# Mutating an antibody Fv against ribosomal protein uL23

The target is uL23, a protein of the large ribosomal subunit, from Spirochaetota.

Target sequence: MKLEYHNIIYKPAFNEKSTNLQGQNKYTFYIHQDANKKMVAEAVSNLFNVKVINVNIVNLPRKAKQRDRFHPGFTNFRKKAIVTIAKGQQIKELIVE

Starting Fv: VH: QVQLQESGPGLVKPSETLSLTCAVSGYSFKSEPYWGWIRQPPGKGLEWIGSIYGSGRTLYNPSLKSRVTISVDTSKNQFSLKLSSVTAADTAVYYCAGIDDELDNFYNWGQGTLVTVSS VL: QSVLTQPPSVSAAPGQKVTISCSGSSSNIRYYNVSWYQQLPGTAPKLLIYDDSNRPSGIPDRFSGSKSGTSATLGITGLQTGDEADYYCGTYIVLLGIVFGGGTKLEIK

Predicted complex (target, then binder):
């Protein structure tokens, strides 16, 4: 069970757009390409002990993001989830200022 | 090519505030939103202090959070570090750096500046 | 911060090969990207490896990175005297943020 959840949720997204959503009780995660909403909701609820009320899944293209000259290449194709948790709860591990 | 240069006083008295500036050249802040500070006590390892987005939002090392302020001045292409209530334990080489937009790595580093905290 | 464990030192002769380990846990190295930094004596760190195994432009392919389970490894082949440096791993750790290993001194003998 614990290993299964860590196979669904890869890492939190720390880009500015994703962290700004925290003001709406929304937390963004990069997730396994085969994950669905129910799998993500269960994994987040159990990993962080929060009540998940909604999950939006976004498929990311394998298109290279804008790169500076020190990071040649492109980002992997990724799937992400925007997870809304119950009002009054926080995922303290992920709070940005 | 992007270059970073730390500046500030090399000596700070205990209980005062350490203040450093990083000047960024060869880059517009509009195109690279993420910068950070790392320190290294003499003969020891690296410690992340905190990071700042181009918008001014910050993420700090929890062990330092109560004493750290990082800010950006986009008009000067600079960002800064203030560390309050310093002690001898804050003596270190301080580096500014460019950070990946997911905070995964520090791809470009300044040369470092030694700050000594001494009575 | 010894959450990421590296050997304090390794040594090898010129032309040989070494590996440097970085041991963590399932809450860091398993699920988060690992980076490696070279710090030549008296200089700032320099990024060698990002995203576990990718080399930035200008880093020769004799430097390699890999990850298995809760351990990451930096490999260096064709050792040169100019490779004598301190090497650090780094990764994100939940609740701590960005954390570096204690560093490994590579001696070329």
């Amino acid at each position: 069970m614990k290993l299964e959840y860590h196979n669904i949720i890869y890492k939190p997204a720390f880009n500015e757009k994703s962290t700004n959503l925290q003001g709406q009780n929304k937390y963004t995660f990069y997730i396994h390409q085969d994950a669905n909403k129910k799998m993500v909701a269960e994994a987040v609820s159990n990993l962080f002990n929060v009540k998940v009320i909604n999950v939006n899944i976004v498929n990311l293209p394998r298109k290279a993001k804008q790169r500076d000259r020190f990071h040649p290449g492109f980002t992997n194709f990724r799937k992400k989830a925007i997870v809304t948790i119950a009002k009054g709860q926080q995922i303290k591990e992920l709070i940005v200022e | 090519q992007v270059q970073l240069q730390e500046s500030g006083p090399g000596l700070v008295k205990p209980s005062e505030t350490l203040s450093l500036t990083c000047a960024v050249s060869g880059y517009s802040f509009k195109s690279e939103p993420y910068w950070g500070w790392i320190r290294q006590p003499p003969g020891k390892g690296l410690e992340w202090i905190g990071s700042i987005y181009g918008s001014g939002r910050t993420l700090y090392n929890p062990s330092l959070k109560s004493r750290v302020t990082i800010s950006v001045d986009t008009s000067k292409n600079q960002f800064s570090l203030k560390l309050s209530s310093v002690t001898a334990a804050d003596t270190a080489v301080y580096y500014c750096a460019g950070i990946d937009d997911e905070l995964d790595n520090f791809y470009n580093w300044g040369q470092g500046t030694l700050v000594t905290v001494s009575s | 911060q010894s959450v990421l464990t590296q050997p304090p030192s390794v040594s090898a002769a010129p032309g040989q090969k070494v590996t440097i380990s970085c041991s963590g846990s399932s809450s860091n190295i398993r699920y988060y990207n690992v980076s490696w930094y070279q710090q030549l004596p008296g200089t700032a760190p320099k990024l060698l490896i990002y995203d576990d195994s990718n080399r930035p432009s200008g880093i020769p392919d004799r430097f390699s990175g890999s990850k298995s389970g809760t351990s990451a490894t930096l490999g260096i082949t064709g050792l040169q005297t100019g490779d004598e440096a301190d090497y650090y791993c780094g990764t994100y750790i939940v609740l701590l943020g960005i954390v570096f290993g204690g560093g490994t001194k590579l001696e070329i003998k």

The site combines the target's N-terminal stretch around K11 and F14, the loop around H71, and the tail around V96. Numbering runs sequentially along each chain. Every structure and binding effect here is computed, not measured.

## Heavy-chain R57→K, light-chain Y31→H/Y92→N

The short version: binding is predicted to get worse. Heavy-chain R57 hydrogen-bonds to target T19, N20 and V96, while light-chain Y92 packs against target F14 and Y31 only grazes the surface. Lysine has fewer hydrogen-bond donors and asparagine lacks the ring, so either could hurt, but the mutant has no reliable pose to check.

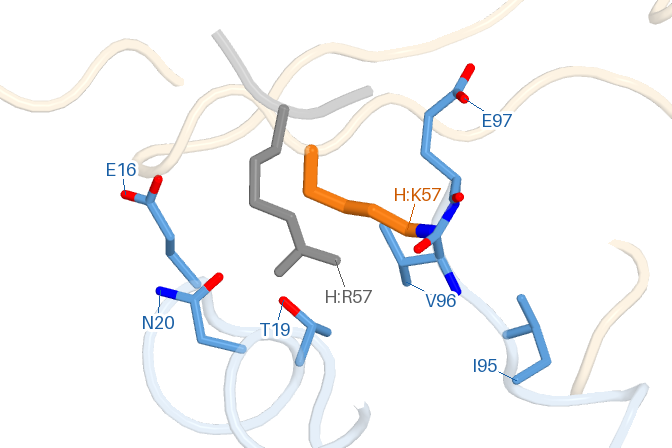
Heavy-chain R57→K near target T19, N20 and V96, with the old side chain gray, the new one orange and target residues blue. Only one of the repeated predictions is pictured each time, with dashes for its possible hydrogen bonds; some don't hold up in repeat predictions, and the text doesn't count them.

## Heavy-chain N108→T, light-chain Y50→W

This pair leaves the Fv an equally good binder in the prediction. Heavy-chain 108 makes no lasting contact either way. Light-chain Y50, a framework residue, packs on target H71 and hydrogen-bonds to the P72 backbone; tryptophan instead lies against P72 and G73. Either ring seems acceptable, and the starting Fv remains the working design.

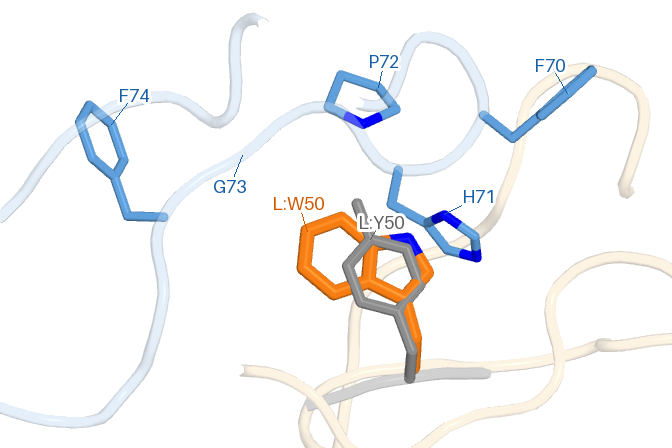
Light-chain Y50→W beside target H71, P72 and G73.

## Heavy-chain Y34→G, light-chain Y32→H

This variant is predicted to bind about as well. Heavy-chain Y34 has only glancing contacts to lose, and light-chain 32 goes from brushing target K11 to packing on Y10. The pose shifts, trading contacts around target F14 and losing packing on H71. Neither mutation is kept.

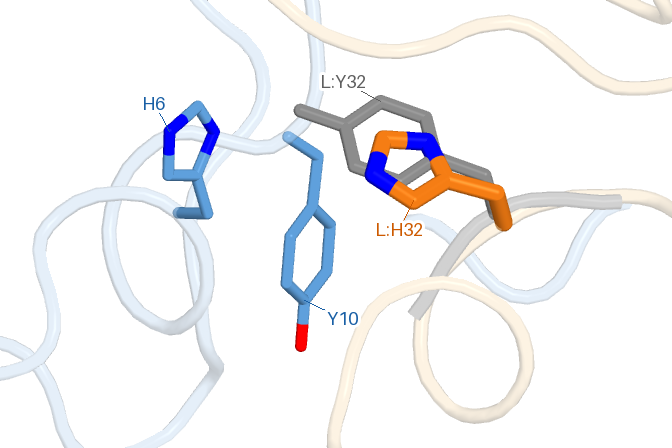
Light-chain Y32→H with target H6 and Y10.

## Heavy-chain Y34→V, light-chain N33→Q/P56→I

Here's my read: probably a loss in predicted affinity. Heavy-chain Y34 and light-chain P56 only skim the target, and light-chain N33 has no steady contact. The mutant's pose is uncertain, and those contacts don't explain the loss.

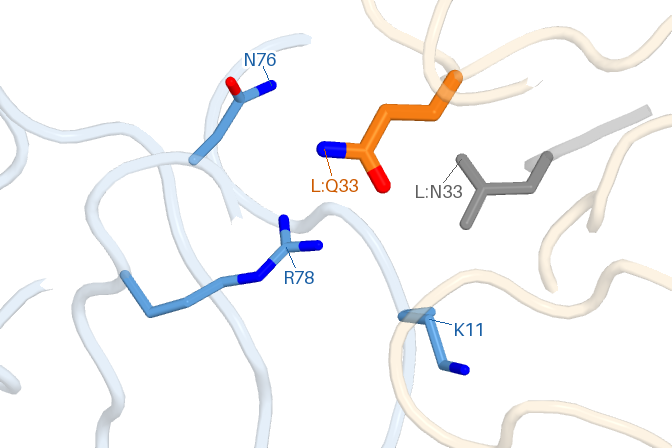
Light-chain N33→Q near target K11, N76 and R78.

## Heavy-chain T58→Q, light-chain Y50→D

In short, expect worse binding. Heavy-chain T58 hydrogen-bonds to target E97, and light-chain Y50 rests on target H71. No dependable pose emerges. Since tryptophan was tolerated at 50, I suspect that small, charged aspartate is a poor substitute for a ring, though T58→Q may contribute.

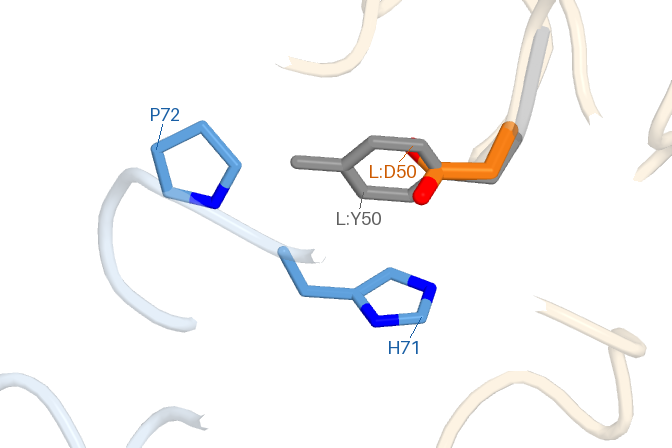
Light-chain Y50→D beside target H71 and P72.

## Heavy-chain Y60→F, light-chain V94→I

These mutations leave the Fv a stronger predicted binder. Light-chain V94, in CDR-L3, has no steady contact, whereas isoleucine packs against target H6, P12 and F48. Its extra carbon plausibly reaches this largely hydrophobic patch. Heavy-chain 60 merely loses a glancing contact with target E97, so isoleucine is the likelier contributor, though it isn't tested alone. Both enter the working design.

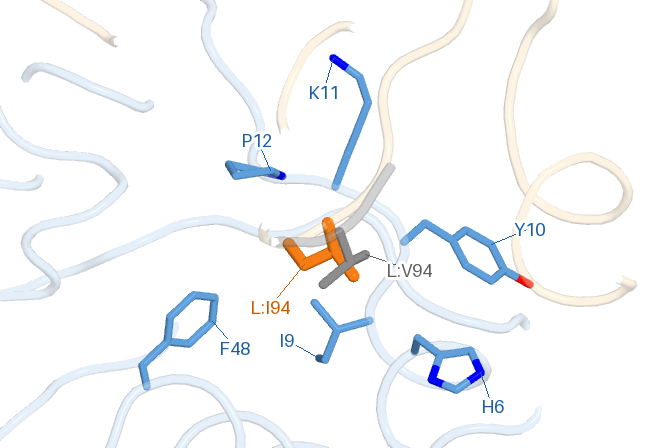
Light-chain V94→I among target H6, P12 and F48.

## Heavy-chain D101→N, light-chain Y31→A/R55→I

The variant is predicted to bind far worse. In the working design, light-chain Y31 now packs on target N7, Y10 and H32, a surface alanine is too small to cover. Heavy-chain D101 grazes target F14 and N15, and light-chain R55 has no steady contact. Losing the ring is my guess at the cause, with no trustworthy pose to confirm it.

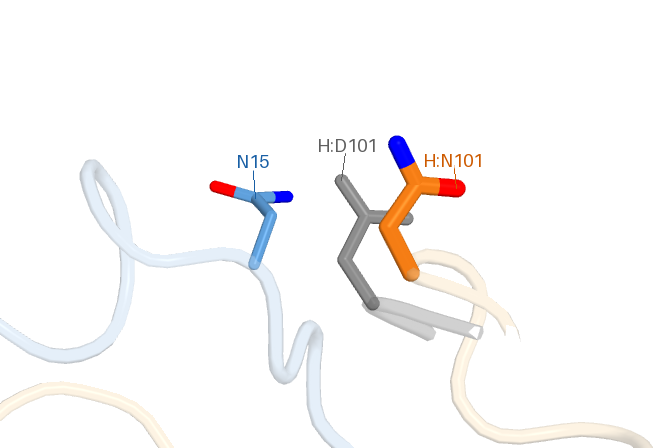
Heavy-chain D101→N next to target N15.

## Heavy-chain F60→T/L103→I, light-chain Y92→Q

My read is a large loss in predicted affinity. Heavy-chain L103 and light-chain Y92 both pack on target F14, with Y92 also covering K11 and P12; heavy-chain F60 makes no steady contact. Moving leucine's branch point and removing the tyrosine ring could both spoil the fit around F14, although the mutant can't be placed with confidence.

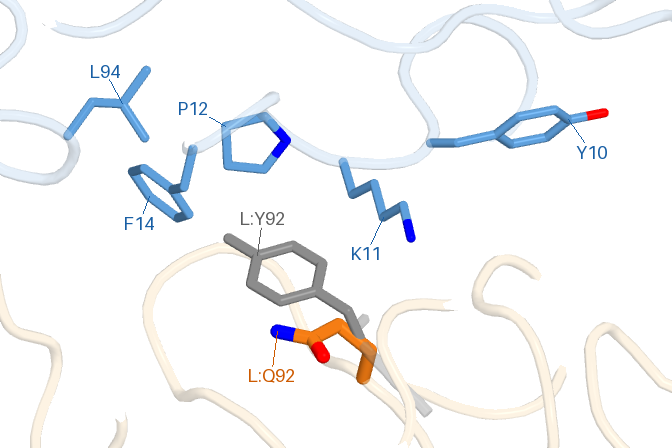
Light-chain Y92→Q near target K11, P12 and F14.

## Heavy-chain R57→T/L59→Y/F60→V

The short version: likely worse binding in the model. Heavy-chain R57 hydrogen-bonds to target N20 and packs on V96, while heavy-chain L59 sits against target F14 and F60 stays clear. Threonine may be too short and tyrosine too bulky. With the pose unresolved, both remain guesses.

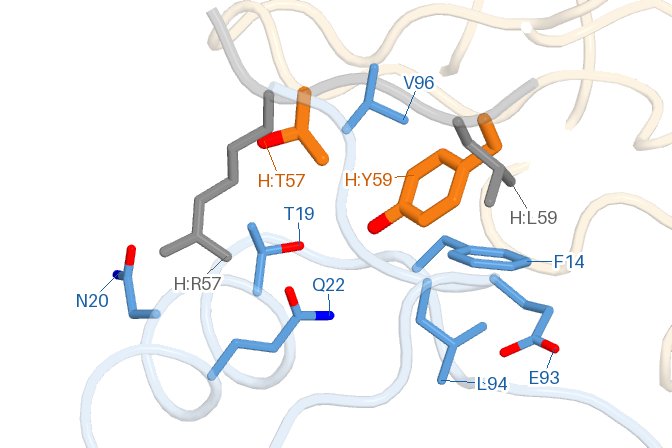
Heavy-chain R57→T/L59→Y near target F14, N20 and V96.

## Heavy-chain G56→S/L59→F, light-chain I94→Y

This set leaves the Fv a much weaker predicted binder. Rings replace heavy-chain L59 beside target F14 and light-chain I94 against target H6, P12 and F48, and may crowd both spots. Heavy-chain G56 has no steady contact, but serine could restrict the loop's backbone. No convincing pose is available to separate these ideas.

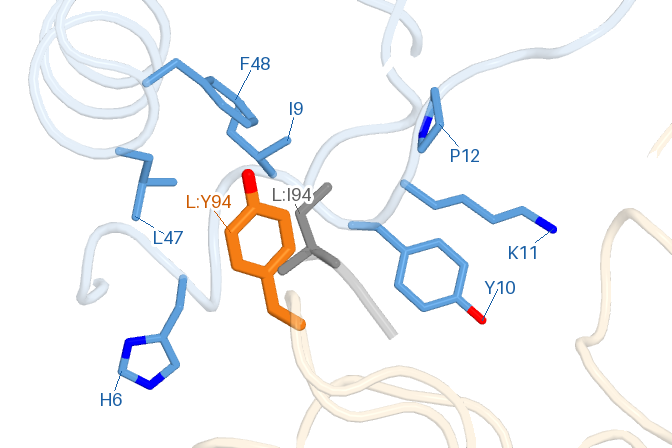
Light-chain I94→Y among target H6, P12 and F48.

## Heavy-chain G54→S/S55→N

This variant is predicted to bind worse. Heavy-chain 54 stays out of contact, while 55 goes from grazing target E16 to packing on T19. The pose shifts, however: heavy-chain Y53 leaves target T19, R57 loses its hydrogen bond to target N20, and E102 loses its bond to the target F14 backbone. The new contact apparently doesn't cover those losses.

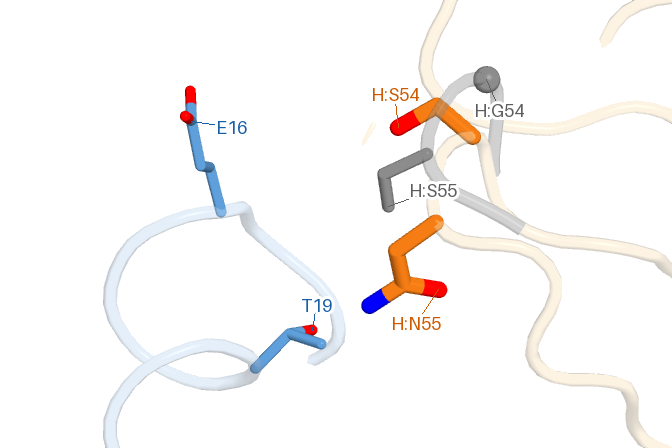
Heavy-chain G54→S/S55→N beside target E16 and T19.

## Heavy-chain S55→T/R57→G

My read here: probably lower predicted affinity. Glycine gives up heavy-chain R57's hydrogen bond to target N20 and only brushes V96, while T55 makes no steady contact. In the shifted pose, heavy-chain E102 also loses its bonds to target F14 and N15. Arginine may help hold the neighboring loops in register.

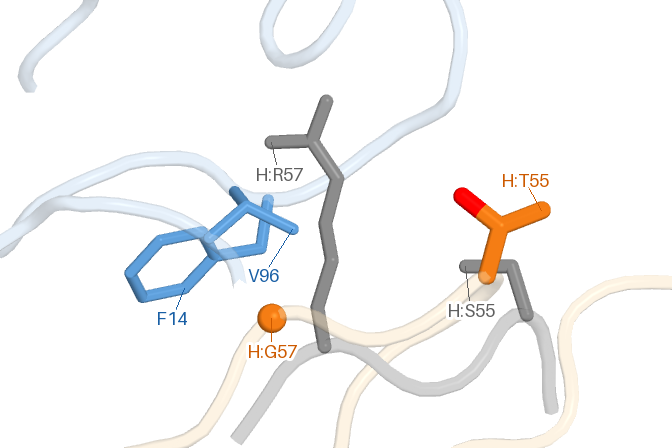
Heavy-chain S55→T/R57→G with target F14 and V96.

## Heavy-chain R57→T/L103→T, light-chain N54→D

In short, far worse binding is expected. Short, polar threonines replace heavy-chain R57, which reaches target N20 and V96, and heavy-chain L103, which packs on target F14. Light-chain N54 has no steady contact. Lost reach and hydrophobic surface could explain it, though the mutant's pose is unreliable.

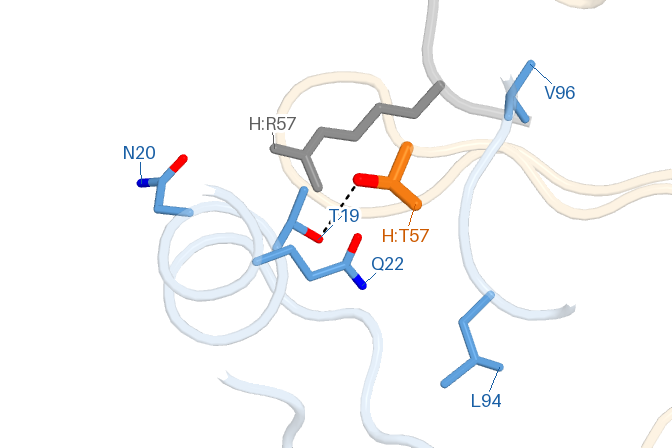
Heavy-chain R57→T near target T19, N20 and V96.

## Heavy-chain Y53→F, light-chain N28→D/Y32→H

These leave the Fv a much stronger predicted binder. Heavy-chain 53 trades a hydrogen bond to the target F14 backbone and packing on T19 for packing on F14 itself, which suits a nonpolar ring. Light-chain D28 gains a hydrogen bond from its backbone to target N7. Light-chain H32 keeps the packing on target Y10 but loses tyrosine's hydrogen bond, and light-chain I94 adds contact with target K11.

Y32→H was in a neutral mutant earlier, on a different background, so I can't apportion the credit. All three join the working design.

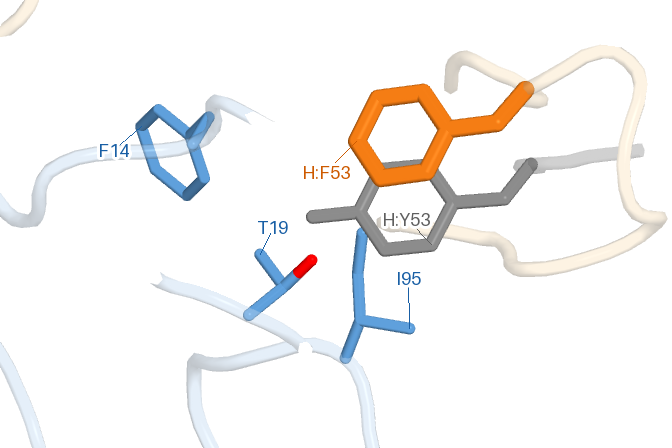
Heavy-chain Y53→F beside target F14, T19 and I95.

## Heavy-chain Y107→T, light-chain Y92→H

The variant is predicted to bind far worse. Heavy-chain 107 loses its packing on target F70, and light-chain H92 keeps target K11 and F14 but drops P12. The pose moves, and despite new contacts elsewhere, heavy-chain R57 and E102 lose their bonds to target N20, F14 and N15. The large rings may help seat the Fv.

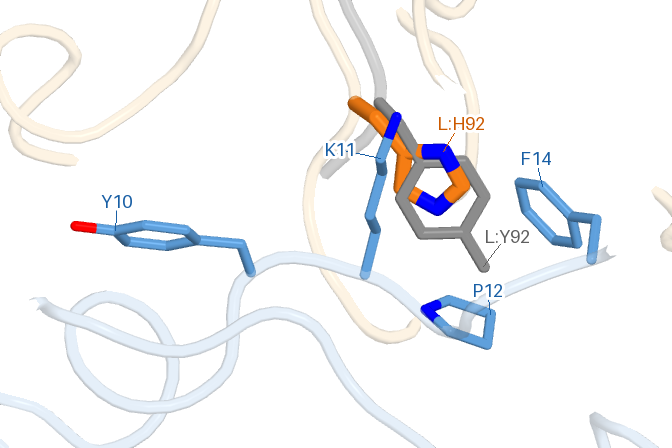
Light-chain Y92→H near target K11, P12 and F14.

## Heavy-chain L59→A, light-chain S27→H

Here's my read: probably a gain in predicted affinity. Light-chain 27 goes from skimming target H6 and N7 to packing on H6, helped plausibly by histidine's broader surface. Heavy-chain A59 only grazes target F14, so leucine's packing there looks dispensable. Either mutation could drive the gain, and both are carried forward.

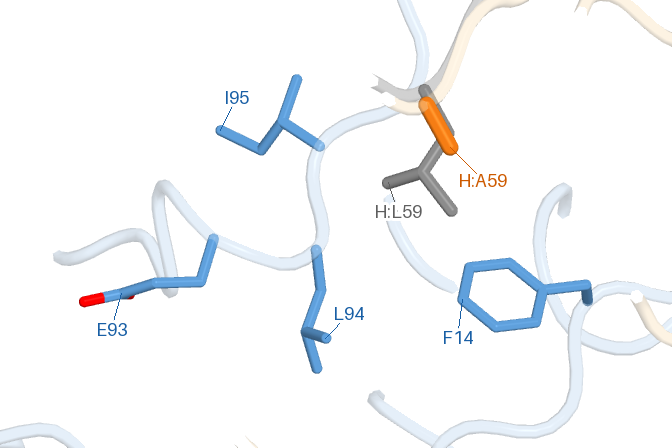
Heavy-chain L59→A near target F14, E93 and L94.

## Heavy-chain S55→N/D104→F

The short version: far worse predicted binding. Heavy-chain D104 forms salt bridges with target K11 and R67. Phenylalanine packs on K11 and F14 but can't pair with those charges. Heavy-chain N55 adds only glancing contacts, and the shifted pose loses hydrogen bonds to target N15, N20 and K92.

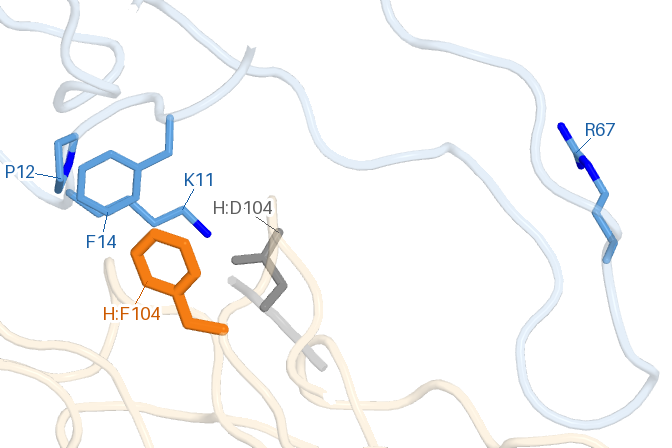
Heavy-chain D104→F among target K11, F14 and R67.

## Heavy-chain S55→N/T58→I

This pair leaves the Fv an equally good predicted binder and isn't kept. Heavy-chain N55 brushes target E16, T19 and N20, and 58 only skims the target's tail before and after. Losing heavy-chain K65's hydrogen bond to target K92 has no evident cost. Since S55→N is tolerated here, D104→F is the likelier cause of the previous loss.

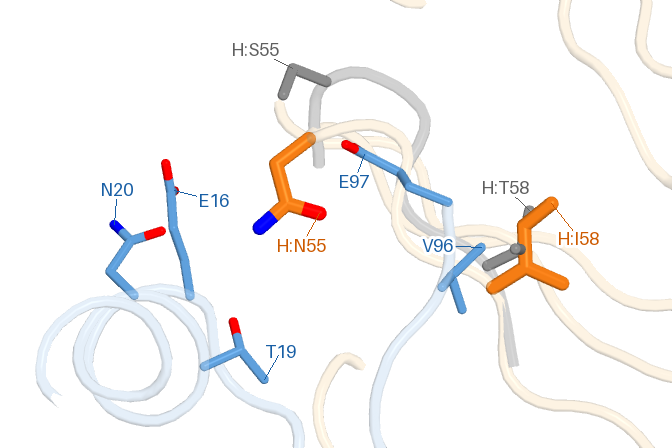
Heavy-chain S55→N/T58→I near target E16, T19 and V96.

## The final design and what uL23 wants

The best design carries heavy-chain Y53→F/L59→A/Y60→F and light-chain S27→H/N28→D/Y32→H/V94→I. It is predicted to bind far better than the start, with moderate confidence in the modelled interface.

Final Fv: VH: QVQLQESGPGLVKPSETLSLTCAVSGYSFKSEPYWGWIRQPPGKGLEWIGSIFGSGRTAFNPSLKSRVTISVDTSKNQFSLKLSSVTAADTAVYYCAGIDDELDNFYNWGQGTLVTVSS VL: QSVLTQPPSVSAAPGQKVTISCSGSSHDIRYHNVSWYQQLPGTAPKLLIYDDSNRPSGIPDRFSGSKSGTSATLGITGLQTGDEADYYCGTYIILLGIVFGGGTKLEIK

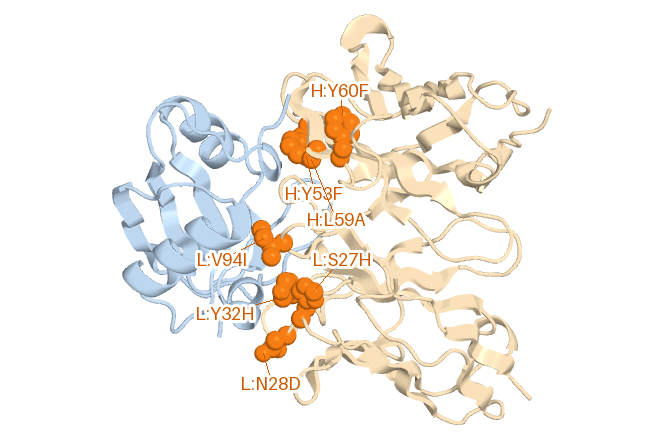
The whole final complex, with the target pale blue, the binder pale orange and side chains that differ from the start as orange spheres.

The predictions favor surrounding target F14 with hydrophobic side chains: heavy-chain F53 and L103 and light-chain Y92. Light-chain 94 suits isoleucine, which settles against target I9, P12, F29 and F48. Rings at light-chain 27, 31 and 32 cover target H6 and Y10, while heavy-chain Y107 and light-chain Y50 meet the target's F70–P72 loop.

On the polar side, they favor acids facing the target's basic residues, especially heavy-chain D104 between target K11 and R67. Heavy-chain E102 hydrogen-bonds to target F14, N15 and Y30, and heavy-chain R57 supplies a long donor for target T19 and N20.

They disfavor replacing heavy-chain R57, L103 or D104 or light-chain Y31 or Y92, and putting large rings at heavy-chain 59 or light-chain 94. Every mutant combines several mutations, so these position-by-position preferences are inferences.